Designing a minibinder against an activator of Hsp90 ATPase homologue

The target is the activator of Hsp90 ATPase homologue 1/2-like C-terminal domain-containing protein from Inquilinus.

Target sequence: MTAVSPVRASITVDVPPDRAFETFTGELGRWWPLAYTYAGAELDTAVIEPRAGGLWFERDRAGRETAWGEIRAWEPPSRLVLSFAVGADRQPEPEARASEVEIRFLPGGSGTRIELEHRDFERHGDGAGKLRDGMASPQGWALILADFARYLRG

Starting binder: GDFSEFFKSLGLTPKNLKNPRFSAQAFYYFLEYVVGIEDPDSLSEEEREKYFKEFLEFVKALQ

Modelled complex:
Amino acid sequence: MTAVSPVRASITVDVPPDRAFETFTGELGRWWPLAYTYAGAELDTAVIEPRAGGLWFERDRAGRETAWGEIRAWEPPSRLVLSFAVGADRQPEPEARASEVEIRFLPGGSGTRIELEHRDFERHGDGAGKLRDGMASPQGWALILADFARYLRG
Amino acid sequence: GDFSEFFKSLGLTPKNLKNPRFSAQAFYYFLEYVVGIEDPDSLSEEEREKYFKEFLEFVKALQ
């Protein structure tokens, strides 16, 4: 298994950490890019369950739920850790193959700096490097975080 | 990266564009990343109509 470097991304938003955390987690289905869902245009909602041991998942208009992973740490308003059980082929994977996403909500002035680290890509096995490179690209986490920032402005 | 491949992986099709949220997100990505507009919300109605026609042609080219 070849080591795969983590992806780091960050943004600053003009709301306090408790509001950033609440909007990020409680309104996931309203801001998460449809491009990064299994359902796409048929998405009904997406959810982060507010507890360690919960799931984050999507639900389509037919009521089908597809898990994205588990909540590994739930520490409002400052820290969230998720497993990322989505493979390079865009198929759901078991938790044993999941990488990990840590998101920190750090105070800064009257706003929040959101720092994201996606690590342990090698757990995905074959294709881990391609998945990592996609998430590192301008179309990956940077685009996702930009969509969140846009949602907060509107 | 080349945003053309991103839009293809999105499933950017006429059927999916019937969904207003999908259409709005995809159009916003087109404005920011293909046209290069820093603040799409600042566009006039006339400019937005012009770019939306270009966006639809872009979608056809991806099929």

Nothing here is measured by experiment; all structures and binding effects are computational predictions.

Does replacing the binder's glutamine 25 with valine and tyrosine 29 with arginine hurt binding? Yes, predicted binding falls sharply, and no reliable complex emerges. In the starting design's third helix, Gln25 hydrogen-bonds to the backbone of target Leu34, while Tyr29 rests on target Leu143 and hydrogen-bonds to Asp147. Valine's side chain cannot hydrogen-bond and arginine has no ring, so either could be responsible.

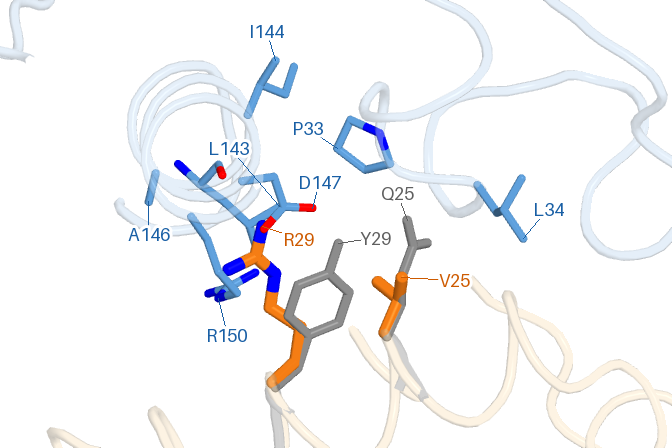
Tyrosine 29 to arginine and glutamine 25 to valine, laid onto the earlier pose near target Leu34, Leu143 and Asp147, with old side chains gray, new ones orange and target residues blue. In every panel, a dashed line is a polar contact in that particular model; the text counts only contacts that most of the models share.

Would one anticipate a drop in predicted binding from phenylalanine 6 to leucine with asparagine 19 to histidine? Yes, it is predicted to be much weaker, again without a dependable pose. The binder's Phe6, in the first helix, covers target Ala35, Gln139 and Leu143, and its loop residue Asn19 hydrogen-bonds to the backbone of target Ala41. This trial cannot separate the two replacements.

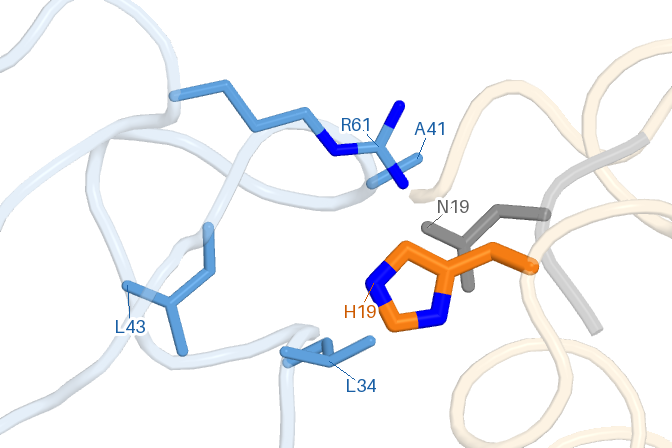
Asparagine 19 to histidine, near target Leu34, Ala41, Leu43 and Arg61.

Does tyrosine 28 to arginine make the binder hold more tightly or more loosely? Neither, by prediction. Both side chains lie against target Arg150 from the third helix. Arginine adds a salt bridge to target Asp147 but brings positive charge close to Arg150, and the effects may cancel. The starting design remains the current lead.

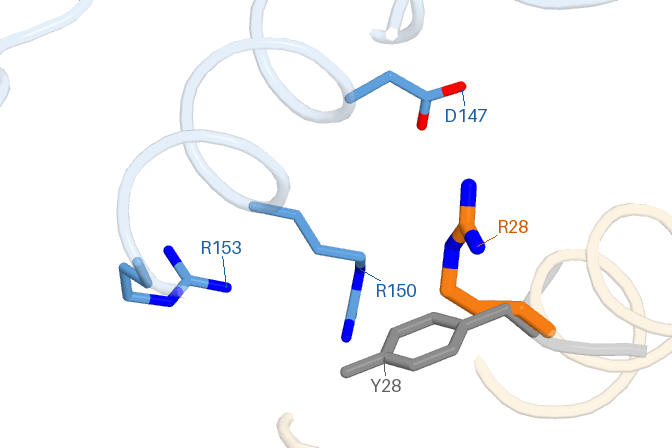
Tyrosine 28 to arginine, with target Asp147, Arg150 and Arg153.

Does leucine 10 to isoleucine hurt? No, it is predicted to help, and this variant becomes the current lead. Either side chain meets target Ala35 from the first helix, and the binder's Phe6 actually loses its contact with that alanine. Isoleucine branches closer to the backbone and may fit better, but the contacts do not explain the gain.

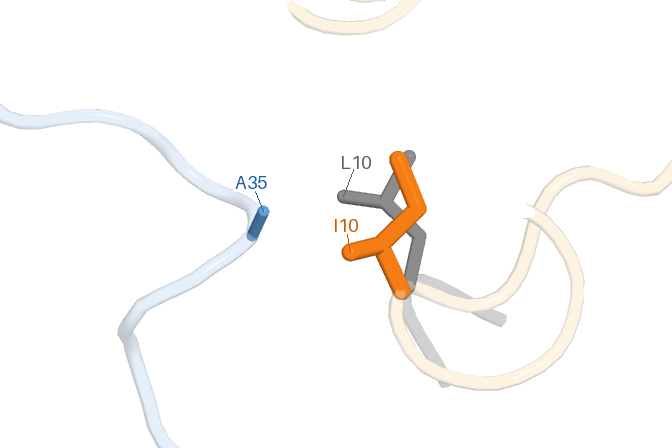
Leucine 10 to isoleucine, beside target Ala35.

Should we expect phenylalanine 3 to serine with phenylalanine 22 to methionine to bind less well? No, comparable binding is expected, and the pair is not kept. In the first helix, serine gives up Phe3's contact with target Gln139. In the third, flexible methionine keeps Phe22's contact with target Leu34 and also reaches Gly40 and Ala41. Gains may offset losses, or both may be minor.

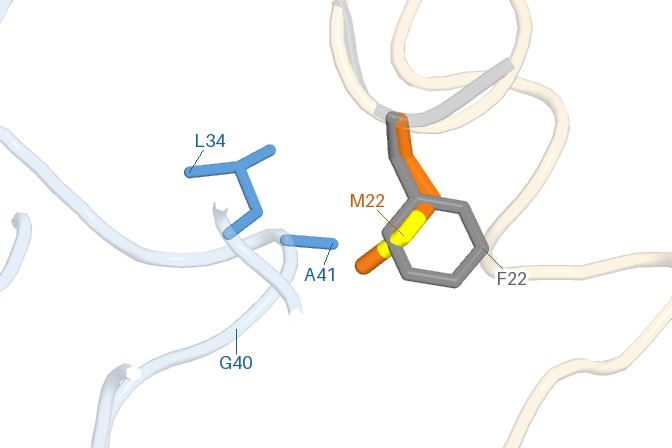
Phenylalanine 22 to methionine, with target Leu34, Gly40 and Ala41.

What about phenylalanine 3 to leucine alone: tighter or looser? Predicted binding is about the same, so the current lead stands. Leucine only grazes target Gln139, while the binder's Tyr33 gains a hydrogen bond to the backbone of target Pro138, as it also does in the previous trial. The ring at position 3 appears dispensable.

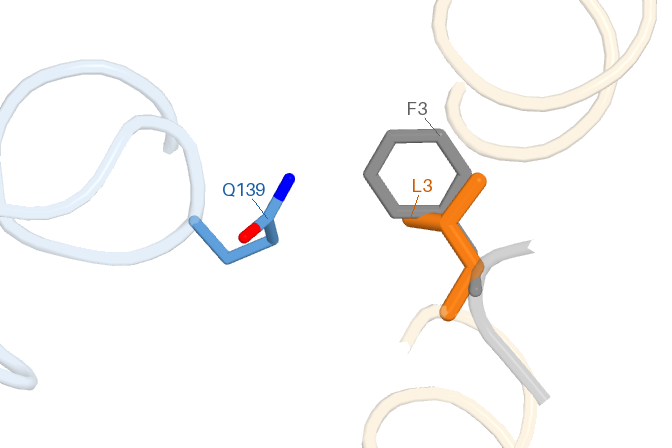
Phenylalanine 3 to leucine, beside target Gln139.

Does glutamine 25 to glutamate harm binding? No, the prediction improves, and glutamate joins Ile10 in the current lead. Glutamine hydrogen-bonds to the backbone of target Leu34; glutamate bonds to the backbones of both Leu34 and Ala35 and nestles against Pro33 and Leu34. A carboxylate readily accepts hydrogen bonds from backbone NH groups, which probably outweighs the nearby negative charge of target Asp147.

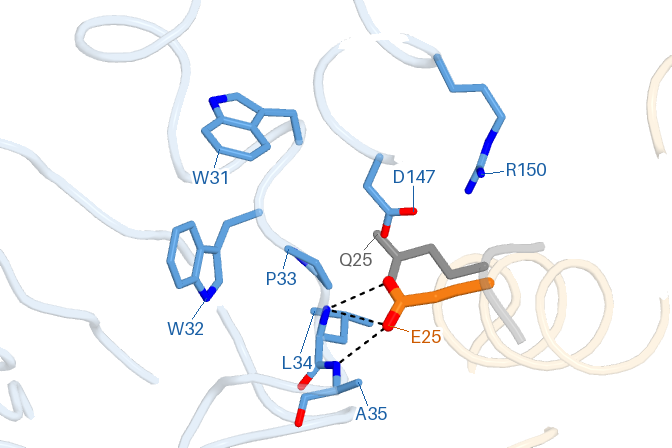
Glutamine 25 to glutamate, with target Pro33, Leu34, Ala35 and Asp147.

Would one anticipate lower computed affinity from arginine 21 to lysine? Yes, weaker binding is predicted, and arginine stays. From the third helix, Arg21 hydrogen-bonds to the backbones of target Gly29 and Trp32. Lysine keeps the charge and the contact with target Leu34 but loses those bonds, suggesting that arginine's broad, flat array of donors matters beyond its charge.

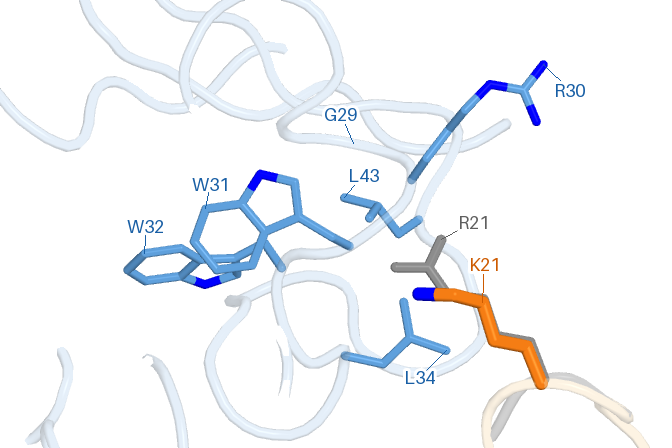
Arginine 21 to lysine, with target Gly29, Trp32 and Leu34.

Can you tell which way isoleucine 10 to arginine moves binding? It is predicted to be far looser. Arginine still touches target Ala35 and extends to Tyr36 and Arg90, but that puts two positive charges together. Repulsion and the loss of a compact hydrophobic side chain may both contribute. The binder's Tyr33 also loses contact with target Gln139.

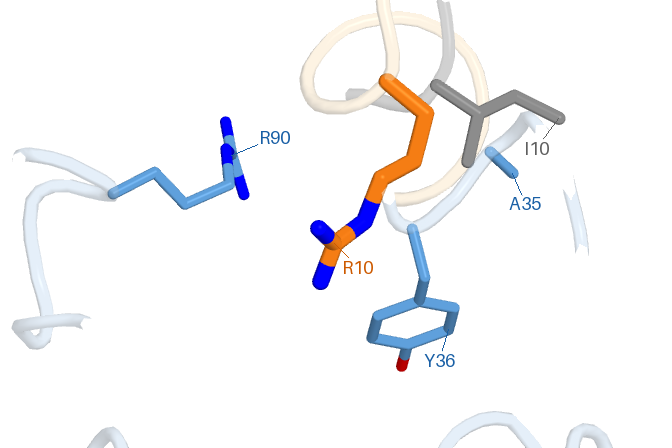
Isoleucine 10 to arginine, with target Ala35, Tyr36 and Arg90.

Do phenylalanine 22 to lysine and tyrosine 29 to tryptophan hurt? Yes, severely in the prediction, which yields no trustworthy pose. Lysine puts a charge where Phe22 meets nonpolar target Leu34 and Ala41. Tryptophan is bulkier than Tyr29 and lacks the hydroxyl suited to target Asp147. Either could be the cause, and neither is kept.

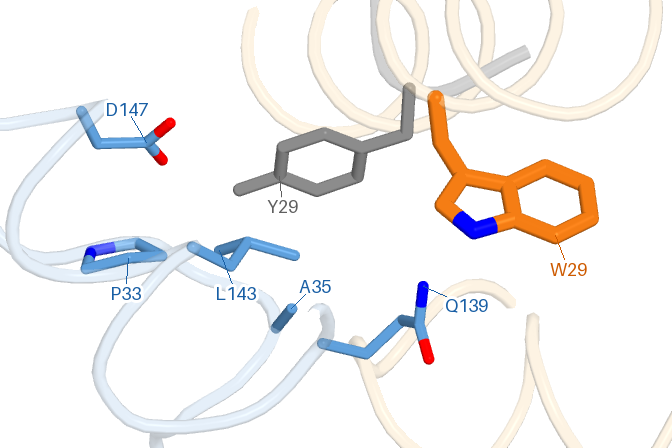
Tyrosine 29 to tryptophan, laid onto the earlier pose near target Gln139, Leu143 and Asp147.

Would we expect the binder's aspartate 41 to phenylalanine to weaken binding? Yes, the computed binding is weaker. This loop aspartate only brushes target Arg150 and Arg153. Phenylalanine lies against both and Gly154, and the binder's Asp39 gains a salt bridge to Arg153. The added contacts do not explain the decline; perhaps negative charge suits this positive patch better than a ring.

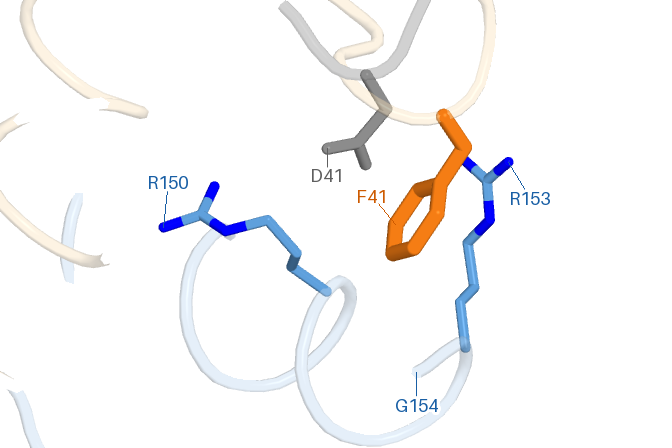
Binder aspartate 41 to phenylalanine, with target Arg150, Arg153 and Gly154.

Is modelled binding tighter or looser if isoleucine 10 returns to leucine, now with Glu25 present? Much looser, according to the prediction. Leucine still meets target Ala35, though the binder's Tyr33 loses target Gln139. The direction agrees with the earlier comparison and points to side-chain shape, but the contacts hardly account for so large a drop.

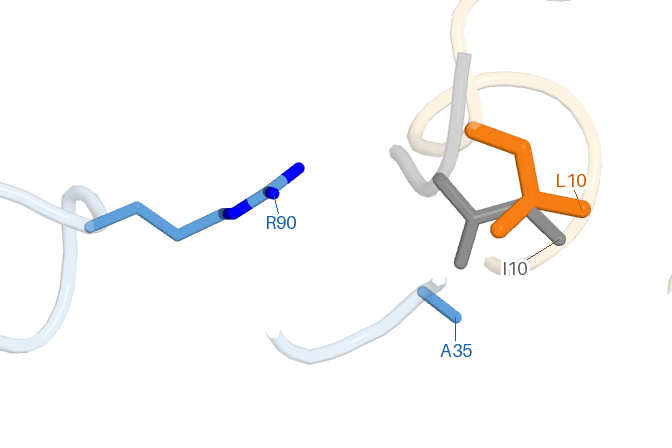
Isoleucine 10 to leucine, with target Ala35 and Arg90.

Do serine 4 to proline and isoleucine 10 to phenylalanine damage binding? Yes, the predicted loss is large. Position 4 has no lasting target contact either way, but proline could disturb the first helix. Phenylalanine keeps the contact with target Ala35 yet may fit poorly, and binder Tyr33 again parts from target Gln139. The effects cannot be separated, and Ser4 and Ile10 stay.

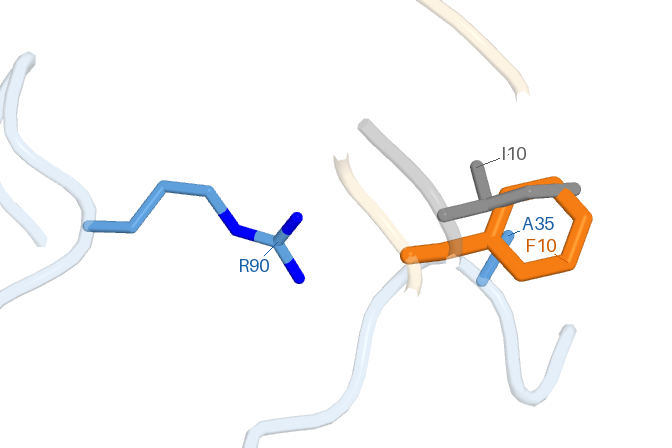
Isoleucine 10 to phenylalanine, with target Ala35 and Arg90.

Would one anticipate poorer predicted binding from phenylalanine 6 to isoleucine? Yes, it is computed to be far poorer, with no convincing pose. In the current lead, Phe6 spans target Gln139 and Leu143. Isoleucine is also hydrophobic but shorter and not flat, so this single replacement suggests that the site needs a broad ring.

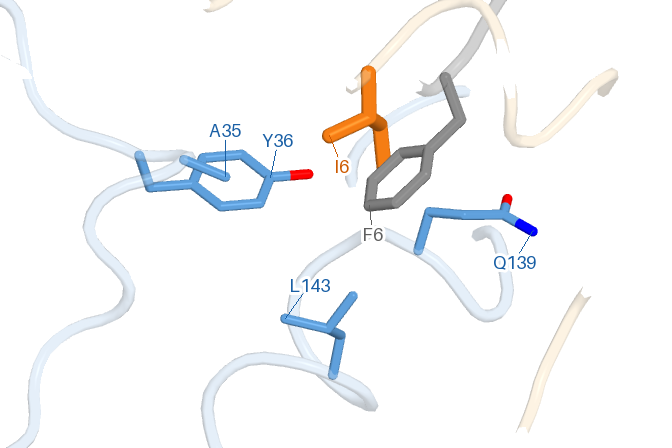
Phenylalanine 6 to isoleucine, with target Ala35, Tyr36, Gln139 and Leu143.

Would you say serine 9 to threonine tightens or loosens binding? Neither; it is predicted to bind about as well, and serine stays. Ser9, in the first helix, hydrogen-bonds through its backbone to target Arg90, whereas threonine simply leans on that arginine. The exchange seems roughly even.

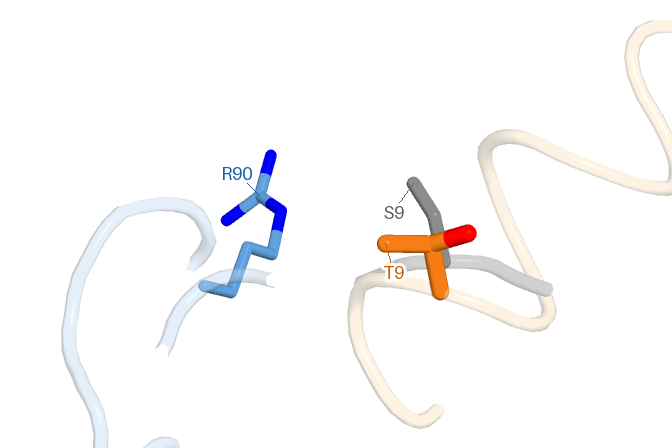
Serine 9 to threonine, beside target Arg90.

Do arginine 21 to glutamine and tyrosine 28 to tryptophan hurt? Yes, modelled binding is far worse. Glutamine, like lysine, touches target Leu34 but loses the bonds to Gly29 and Trp32. Tryptophan preserves the contact with target Arg150, while binder Tyr33 loses target Gln139. The lysine trial makes position 21 a likely contributor, without clearing tryptophan.

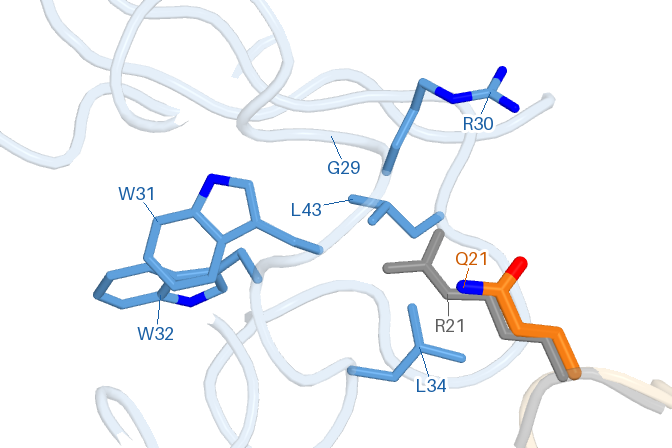
Arginine 21 to glutamine, with target Gly29, Trp32 and Leu34.

Should we anticipate a fall in modelled binding from phenylalanine 6 to tryptophan with tyrosine 33 to phenylalanine? No, better binding is predicted, and both enter the current lead. Tryptophan keeps Phe6's contacts with target Gln139 and Leu143, using a larger ring. In the third helix, Phe33 keeps Tyr33's contacts with those same residues and adds target Pro138. Fuller nonpolar coverage may explain the gain, though neither replacement can be credited alone.

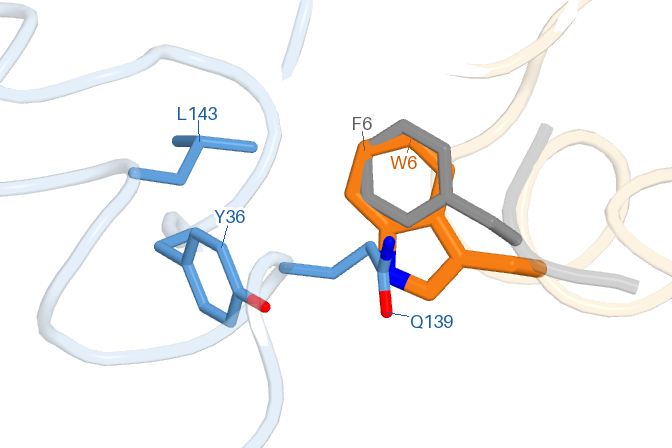
Phenylalanine 6 to tryptophan, with target Tyr36, Gln139 and Leu143.

This is the best design overall, carrying Trp6, Ile10, Glu25 and Phe33. It has a confidently modelled interface and is predicted to bind far better than the starting design.

Final binder: GDFSEWFKSIGLTPKNLKNPRFSAEAFYYFLEFVVGIEDPDSLSEEEREKYFKEFLEFVKALQ

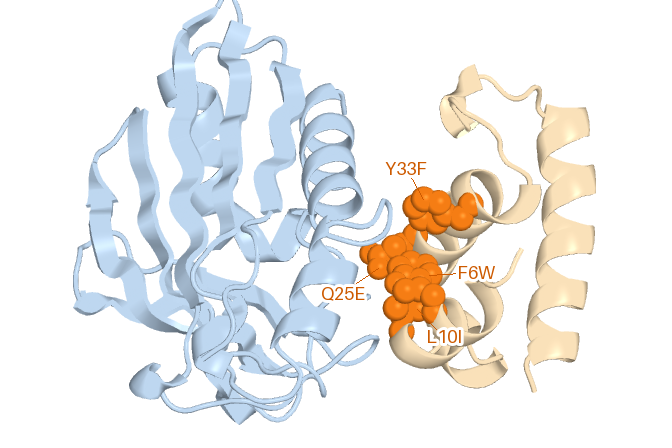
The final complex, with the target pale blue, the binder pale orange and side chains that differ from the start as orange spheres.

So what does this target want from a binder? Around target Pro138, Gln139 and Leu143, the predictions favor aromatic rings, best as Trp6 with Phe33, and against target Ala35 they favor isoleucine at position 10. Along the target's backbone from Gly29 to Ala35, they favor well-placed hydrogen-bond partners, Arg21 and Glu25. Binder Tyr29, meeting target Leu143 and Asp147, and Asn19, meeting target Ala41, seem worth keeping, although neither is tested alone. The same goes for a hydrophobic side chain at binder position 22, against target Leu34. Binder Asp41 ends up in a salt bridge with target Arg153, while positions 3, 9 and 28 tolerate some change.

The predictions argue against a smaller aliphatic side chain at binder position 6, leucine or arginine at 10, lysine at 21 and phenylalanine at 41. They favor particular shapes and hydrogen bonds over simply touching more of the target.